# Mutations in a minibinder directed at an Idiomarinaceae acetyltransferase

The target was an acetyltransferase from Idiomarinaceae, possibly a single domain of the protein.

Target sequence: MNIRFAKAADMPALTALEYQHYEAEGYPSAFLFQAYRQWPRMFWVAQTNREICGYVLAAPGEAKNEAWIMSALIGADYRGQGVGSILLQHALEELVSQGFKSIQLSVAPENTNALKLYEKLGFVIAERKDNYLGIGEHRVIMCFNASFSTCSNNA

Starting binder sequence: MRRYRVISEPERLPVSKRRPDLRLYRLKLEDEDGDLYTLKVLFRGDIPPMLFLYDKNGEVVAVYQ

Predicted complex (target, then binder):
Amino acid sequence: MNIRFAKAADMPALTALEYQHYEAEGYPSAFLFQAYRQWPRMFWVAQTNREICGYVLAAPGEAKNEAWIMSALIGADYRGQGVGSILLQHALEELVSQGFKSIQLSVAPENTNALKLYEKLGFVIAERKDNYLGIGEHRVIMCFNASFSTCSNNA
Amino acid sequence: MRRYRVISEPERLPVSKRRPDLRLYRLKLEDEDGDLYTLKVLFRGDIPPMLFLYDKNGEVVAVYQ
Repeated sequence: MNIRFAKAADMPALTALEYQHYEAEGYPSAFLFQAYRQWPRMFWVAQTNREICGYVLAAPGEAKNEAWIMSALIGADYRGQGVGSILLQHALEELVSQGFKSIQLSVAPENTNALKLYEKLGFVIAERKDNYLGIGEHRVIMCFNASFSTCSNNA
Repeated sequence: MRRYRVISEPERLPVSKRRPDLRLYRLKLEDEDGDLYTLKVLFRGDIPPMLFLYDKNGEVVAVYQ
């Protein structure tokens, strides 16, 4: 499995992955192309045998040295194989190397598998927000603090 | 509007083994000036297919649906 920066040529496959998981609620291709243009060094794909297994997209937050994981998606054919852990660990290491000190994400509180994965990677729950993404769209905000984790990152 | 001719057979690209309704194809095109392009066509169930047009440098030049 190879982890690399996303390319413009990846967007059709990424659009397909979004549709596989989210159908009509997935990111449209226009958003993926725009994110690629704006944040090419914060957009990673995992690939094997010419197939895209998943991706992570991050972007700078409002606060200095803050980044947000905007999306982390593993294709259904590759779930349960450690791809999410490897890809997210790579993204976190890259973001820390770029100078980000705080990396945040939001996750649905009922998504217990994602919560466990993020906690294993060093994220901690920072806040719980009701109706964060609309009525009934509750979220847990989790934060990874690079200052607490730099000594343990398997270098 | 630029005119293109197809100069290759469609190649099926891998997308998902579990979703046969997701199909991605790649074709090579040539425009009226002889410049080469790549066209990717994405089928997603009942949604109209999307067409992604790339220049020879890999930059997207148009997306159609």

All structures were modeled, and all binding outcomes were predicted from them rather than measured.

## The binder's sheet and flanking loops

Ile47Leu, in a binder loop, was predicted to be advantageous relative to the starting design. Both side chains rested against target Tyr19, but binder Val15 and Leu22 now also reached target Ala16. Moving the side-chain branch away from the backbone may have let the binder settle more closely. This mutant became the baseline, the design on which further mutations were made and judged.

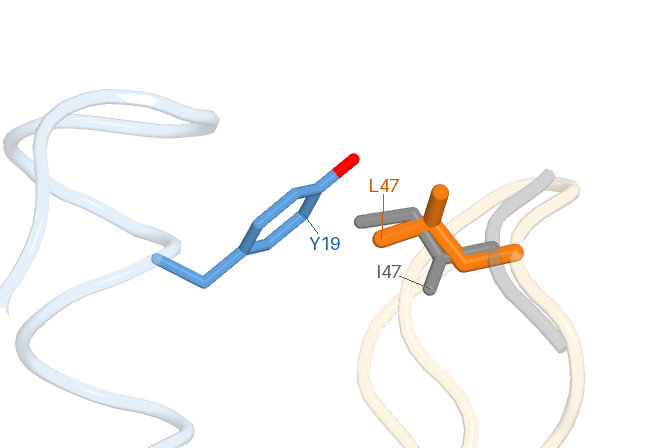
Ile47Leu is shown beside target Tyr19, with the old side chain in gray, the new one in orange and the target in blue. Throughout, dashed lines are the polar contacts of just the one model drawn; the text counts only contacts that most of the models share.

Lys40Tyr, in the binder's third strand, gave stronger predicted binding. The lysine had touched target Pro12 and hydrogen-bonded to the backbone of target Ala9. Tyrosine kept only the Pro12 contact, while binder Tyr54 gained one with target Phe33. Aromatic rings often stack well against proline, which may have outweighed the lost hydrogen bond. The mutation was carried forward.

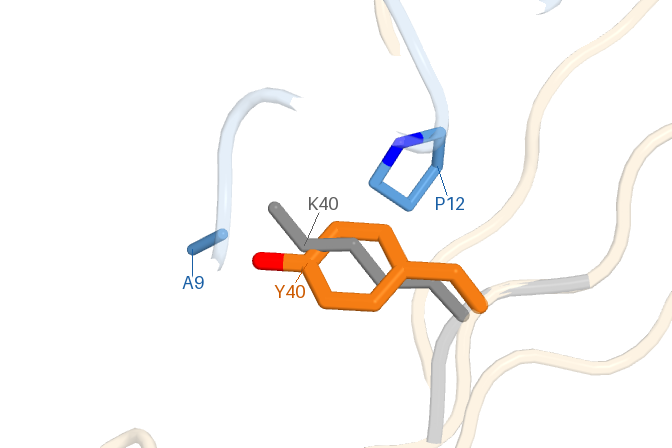
Lys40Tyr is shown with target Ala9 and Pro12.

The loop mutation Lys17Arg left predicted binding about the same and was not retained. Arginine preserved the backbone hydrogen bond to target Asp77 and lay against that residue, adding a salt bridge to target Glu51 and a hydrogen bond to target Tyr78. Binder Met50 also met target Thr15. The extra polar links may have done little more than replace interactions with water.

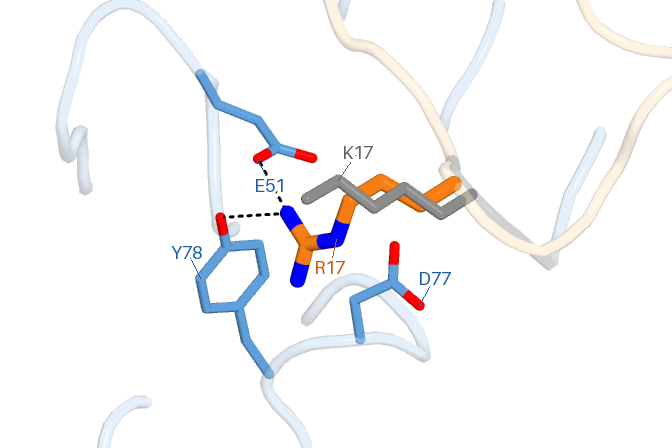
Lys17Arg is shown among target Glu51, Asp77 and Tyr78.

Leu24Trp, in the second strand, was predicted to be severely damaging. Leucine had fitted against Pro12 and Ala13 on a target helix, whereas the mutant could not be placed reliably on the target. The likely difficulty was a lack of room for an indole ring between sheet and helix. The baseline kept leucine.

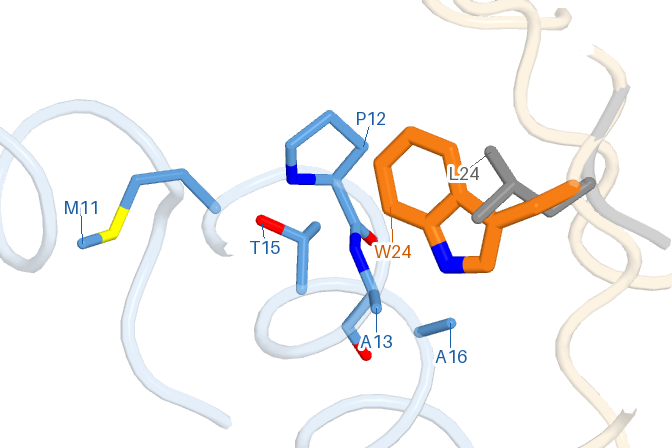
Leu24Trp is overlaid on the baseline pose, beside target Met11, Pro12, Ala13, Thr15 and Ala16.

With Phe52Trp, in the fourth strand, predicted binding was weaker. Tryptophan retained the contacts with target Pro12, Thr15, Ser29 and Phe33 and added a hydrogen bond to Ser29. Binder Met50 also reached Thr15, but binder Leu22, Leu42 and Val63 parted from target Ala16, Thr15 and Phe33, respectively. The larger ring appeared to fit at its neighbors' expense, and it was rejected.

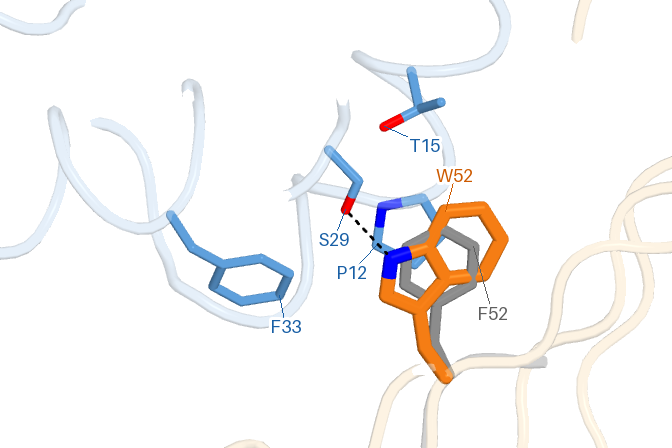
Phe52Trp is shown with target Pro12, Thr15, Ser29 and Phe33.

Leu13Ile, in a loop, was predicted to be tolerated without benefit, so the baseline stood. Leucine had only grazed target Arg50, and isoleucine had no persistent partner, although binder Val15 gained a contact with target Ala13. The position seemed too peripheral for so small a change to matter.

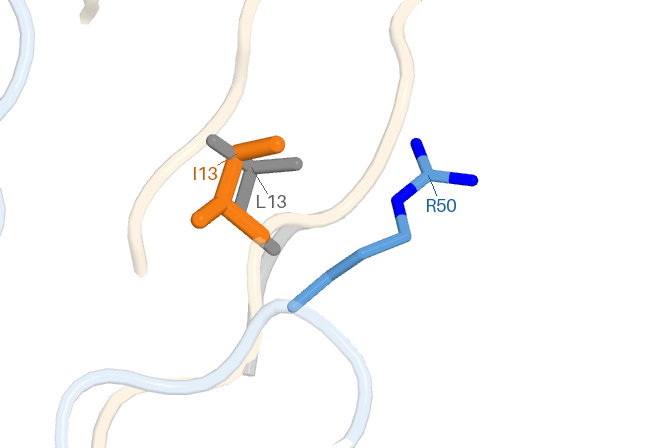
Leu13Ile is shown near target Arg50.

## The helix face and the polar rim

One mutant combined Ser16Ala, Arg18Ser, Leu22Ile and Gln65Glu, and its predicted binding was stronger. In the binder loop, Ala16 replaced a hydrogen bond to target Gln20 with simple packing. Binder Ser18 gave up arginine's salt bridge to target Asp77 but hydrogen-bonded to both Gln20 and Asp77, with a further backbone bond to the latter. In the second strand, Ile22 kept leucine's contacts with target Ala16, Tyr19 and Gln20, while the binder's terminal Glu65 merely brushed target Ser29.

Elsewhere, binder Val15 gained target Ala13 and Leu17, and binder Met50 gained target Thr15. Smaller loop side chains may have allowed a closer approach, although no single mutation could be credited. All four entered the baseline.

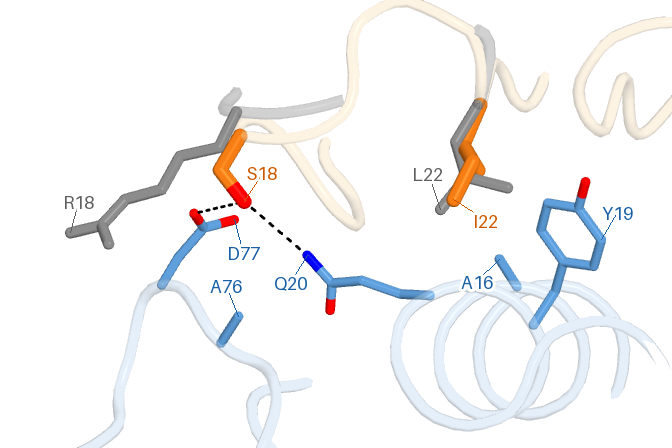
Leu22Ile and Arg18Ser are shown with target Ala16, Tyr19, Gln20, Ala76 and Asp77.

Leu42Ile, in the third strand, was predicted to be damaging and was discarded. The side chain shifted from target Thr15 and Ala16 to Pro12 and Thr15. Binder Ile22 also lost target Ala16, Met50 lost target Thr15, and Val63 lost target Phe33. Because the two isomers are similarly hydrophobic, the result pointed to shape as an important property here.

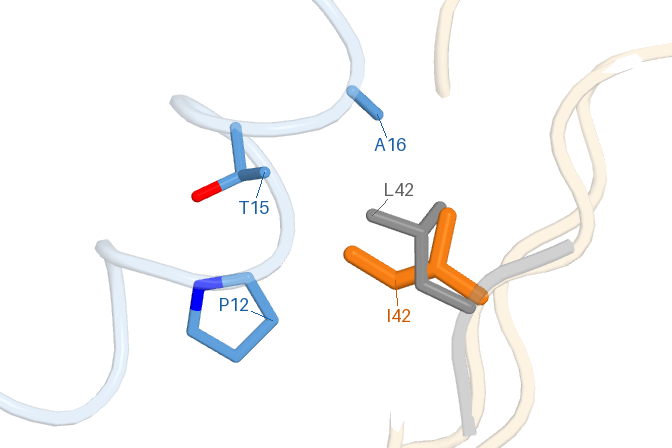
Leu42Ile is shown against target Pro12, Thr15 and Ala16.

Together, Val15His, Leu42Asn, Phe52Asp and Val63Tyr made predicted binding far weaker, and none was kept. The original side chains had covered much of the target helix from Pro12 to Leu17, along with target Ser29 and Phe33. No dependable arrangement of the mutant complex emerged. Introducing polar and charged groups onto this largely nonpolar surface was a plausible cause, but the individual effects could not be separated.

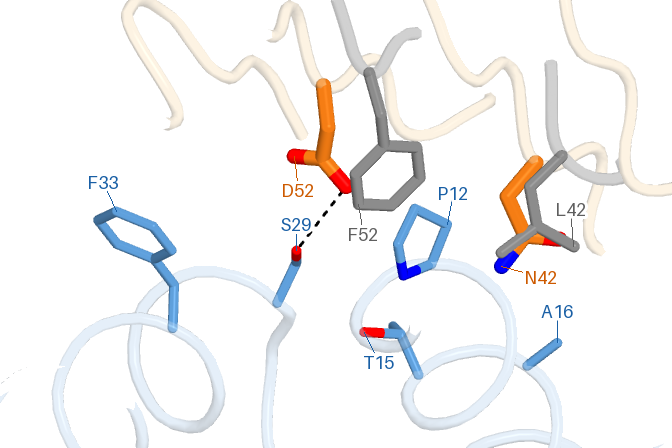
Phe52Asp and Leu42Asn are shown with target Pro12, Thr15, Ala16, Ser29 and Phe33.

A set of loop mutations, Glu11Tyr, Leu13Thr, Val15Phe and Lys17Glu, was predicted to be highly damaging. Binder Tyr11 made a hydrogen bond to target Arg50 in place of a salt bridge, and Thr13 found no lasting contact. Binder Phe15 stayed on target Ala16 and Leu17 but exchanged Ala13 for Gln20. Binder Glu17 lost lysine's salt bridge to target Glu51 and its backbone hydrogen bond to target Asp77.

Nearby, binder Ala16 lost its contact with target Gln20, and binder Ser18 lost its hydrogen bond to Gln20 and its backbone bond to Asp77. Charge reversal beside two acidic target residues may have helped dislodge the loop, as may the bulk of phenylalanine. The set was dropped.

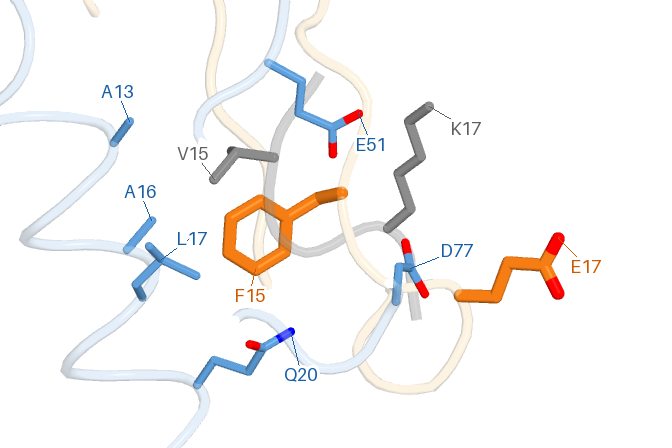
Val15Phe and Lys17Glu are shown with target Ala13, Ala16, Leu17, Gln20, Glu51 and Asp77.

Val15Ile, in the same loop, made no appreciable difference to predicted binding. Isoleucine preserved the contacts with target Ala13, Ala16 and Leu17 and extended to target Ile52. The site apparently had room for another carbon without rewarding it, and valine remained.

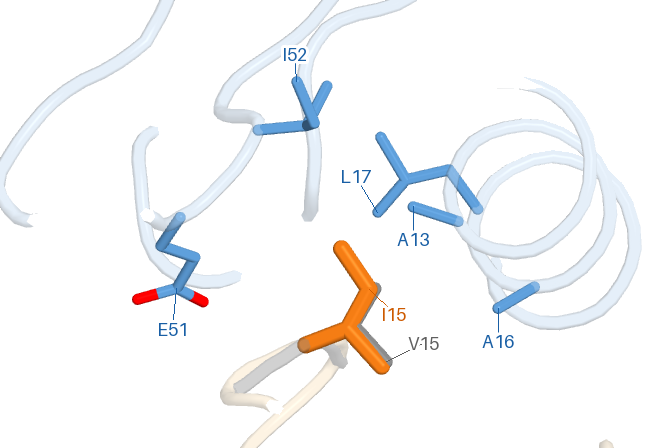
Val15Ile is shown among target Ala13, Ala16, Leu17, Glu51 and Ile52.

For Ile22Tyr, in the second strand, predicted binding was weaker. Tyrosine still met target Ala16 and Gln20 and added a hydrogen bond to the Gln20 backbone, but it lost target Tyr19. In the adjoining binder loop, Pro14 gained target Arg50 and Ala16 formed a backbone hydrogen bond with target Glu51. However, binder Val15 left target Ala16 and Leu17, and binder Ala16 left target Gln20. The ring may have displaced the loop from the helix. Isoleucine was retained.

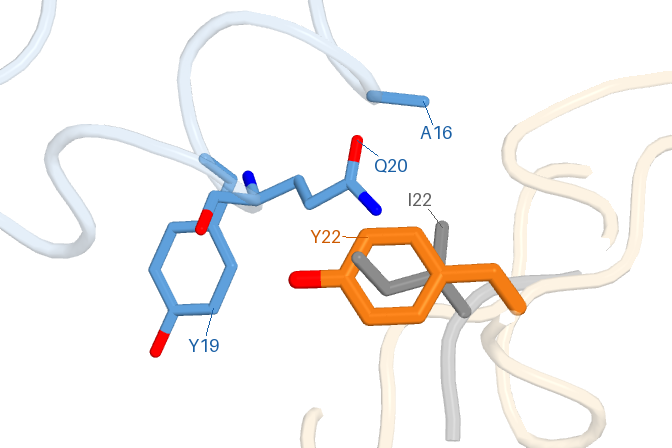
Ile22Tyr is shown with target Ala16, Tyr19 and Gln20.

## The nonpolar center and its borders

Phe52His, in the fourth strand, was predicted to be very damaging and was not adopted. Histidine touched target Pro12 and hydrogen-bonded to target Ser29, but it no longer covered Thr15 or Phe33. Binder Val63 also lost Phe33. New links from binder Tyr40, Met50 and Glu65 to target Ala9, Pro12 and Ser29, respectively, did not compensate. Taken with the tryptophan mutant, this suggested that a nonpolar ring of suitable size mattered more than a hydrogen bond to Ser29.

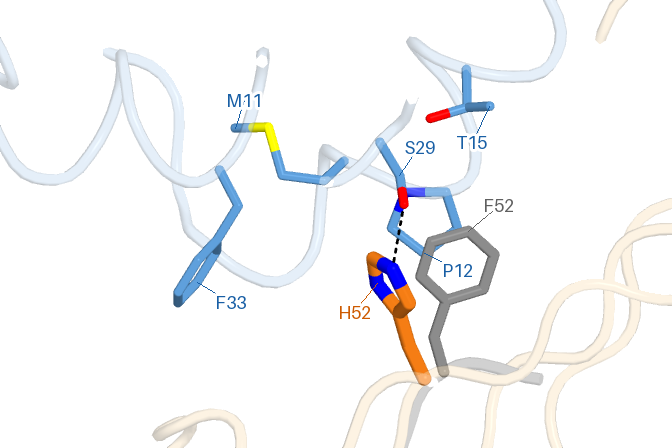
Phe52His is shown with target Met11, Pro12, Thr15, Ser29 and Phe33.

In the third strand, Leu42Asp gave much weaker predicted binding. Where leucine had lain against target Thr15 and Ala16, aspartate only skimmed those residues and Pro12, and binder Met50 lost target Thr15. A short, charged side chain probably left space unfilled while being costly to remove from water. The baseline was unchanged.

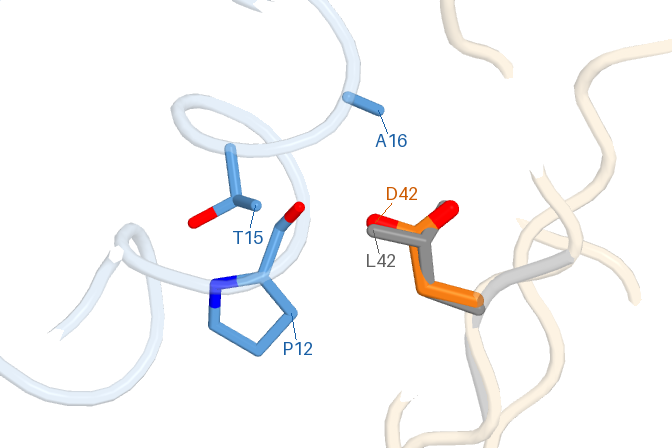
Leu42Asp is shown beside target Pro12, Thr15 and Ala16.

The combination of Val15Ile, Ile22Met, Arg44Pro and Leu47Arg was predicted to be severely damaging and was set aside. Binder Ile15 lacked valine's contact with target Leu17, but Met22 kept the same partners, and Pro44 and Arg47 both still met target Tyr19. Binder Arg19 lost its hydrogen bond to the target Gln20 backbone and its salt bridge to target Glu23. Meanwhile, binder Pro14 reached target Arg50, and binder Glu59 paired with target Arg37.

These exchanges did not readily explain so large an effect. Val15Ile had been tolerated alone, and proline in the third strand or a charge replacing Leu47 were possible causes, neither tested separately.

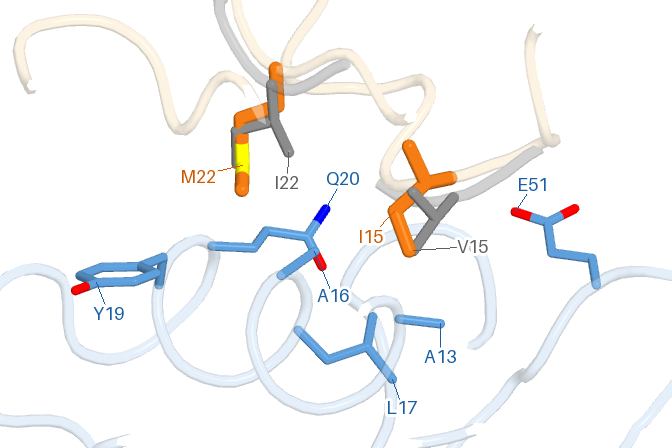
Val15Ile and Ile22Met are shown with target Ala13, Ala16, Leu17, Tyr19, Gln20 and Glu51.

When Val15Ala, Tyr40Phe, Leu42Arg and Tyr54Ser were introduced together, predicted binding was far weaker, and the binder's position became uncertain. In the baseline, Tyr54 of the fourth strand had hydrogen-bonded to the backbone of target Ala8 and spanned target Ala8, Ala9, Pro12 and Phe33. Removing that ring and putting a long, charged side chain at binder position 42 could each have disrupted the center of the interface. None of these mutations was carried forward.

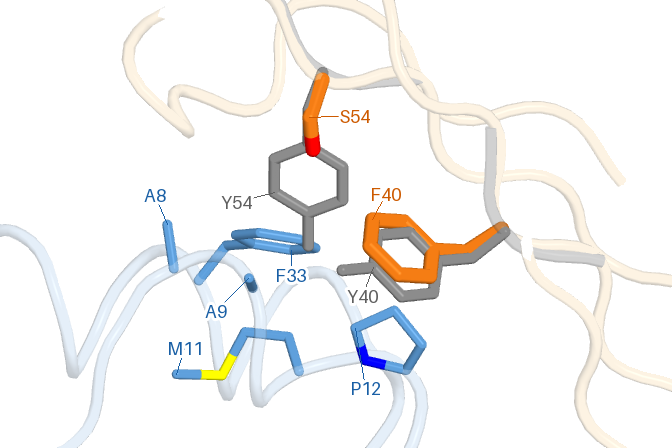
Tyr54Ser and Tyr40Phe are overlaid on the baseline pose, with target Ala8, Ala9, Met11, Pro12 and Phe33.

Arg19Leu, Ile22Lys, Leu24Phe and Arg26His, in and just before the second strand, were jointly predicted to be highly damaging. The mutant had no well-defined binding mode, so any explanation rested on the baseline contacts. Binder Leu19 could not form the salt bridge to target Glu23, Lys22 brought charge to a packing site, and Phe24 added bulk where tryptophan had already fared poorly. Any relief of repulsion between binder Arg26 and target Arg50 was evidently insufficient, and the baseline stood.

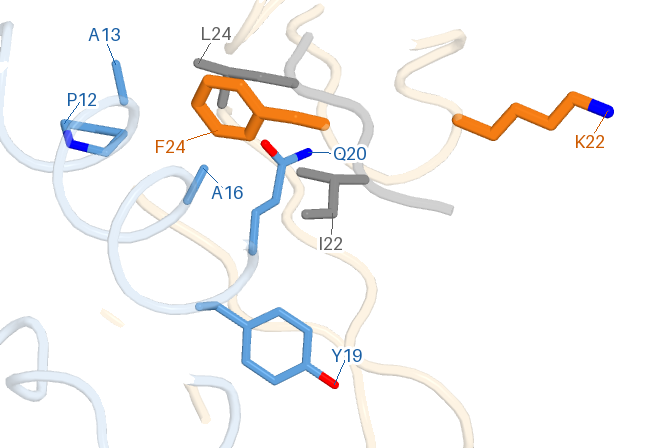
Leu24Phe and Ile22Lys are shown with target Pro12, Ala13, Ala16, Tyr19 and Gln20.

Met50Ser, in the fourth strand, was predicted to be tolerated, with essentially no change. Serine lost methionine's contact with target Thr15, and binder Phe52 also lost Thr15, while binder Glu65 gained a hydrogen bond to target Ser29. The methionine contact was therefore probably minor or easily offset. The mutation was not retained.

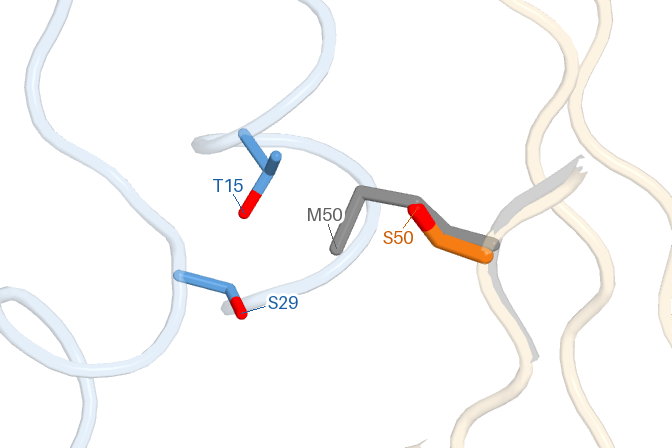
Met50Ser is shown with target Thr15 and Ser29.

## The interface as a whole

The best design carried Ser16Ala, Arg18Ser, Leu22Ile, Lys40Tyr, Ile47Leu and Gln65Glu. Its predicted binding was far stronger than that of the starting design, and its interface was modeled with confidence.

Final binder sequence: MRRYRVISEPERLPVAKSRPDIRLYRLKLEDEDGDLYTLYVLFRGDLPPMLFLYDKNGEVVAVYE

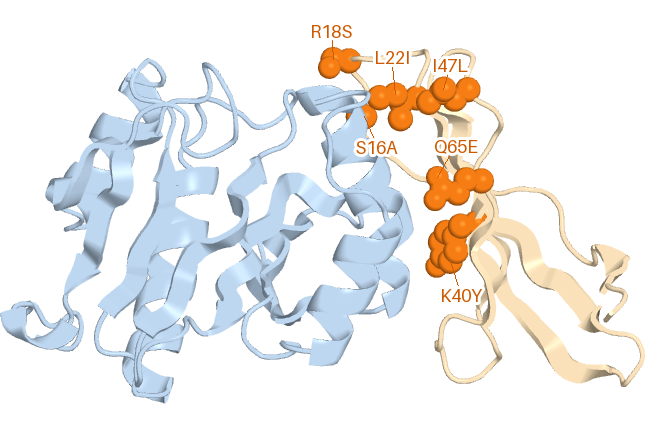
The final complex is shown with the target in pale blue, the binder in pale orange and the side chains that differ from the start as orange spheres.

The predictions favored a closely fitted, largely nonpolar sheet over the target surface formed by Pro12, Ala13, Thr15, Ala16 and Phe33. The clearest preferences in the binder were leucine at positions 24 and 42 and phenylalanine at 52, where every replacement tested alone was damaging. Tyrosine was preferred to lysine at 40, against target Pro12, and leucine to isoleucine at 47, against target Tyr19. Aliphatic residues suited position 22 (isoleucine) and position 15 (valine or isoleucine). Binder Tyr54 made broad contacts, although its contribution was never isolated.

At the rim, the favored binder had small residues at 16 and 18, with Ser18 hydrogen-bonding to target Gln20 and Asp77. It also matched charges, pairing binder Glu11 with target Arg50, Lys17 with target Glu51, and Arg19 with target Glu23. Support for these features came from combined mutations and was less specific. Arginine at 17, isoleucine at 13 and serine at 50 were each tolerated.

The predictions argued against larger rings at binder positions 22, 24 and 52, against charge or branching next to the backbone at 42, and against a polar side chain at 52. More tentatively, they disfavored an acid at 17 and proline at 44. Added hydrogen bonds did not strengthen predicted binding when they came at the cost of nonpolar packing.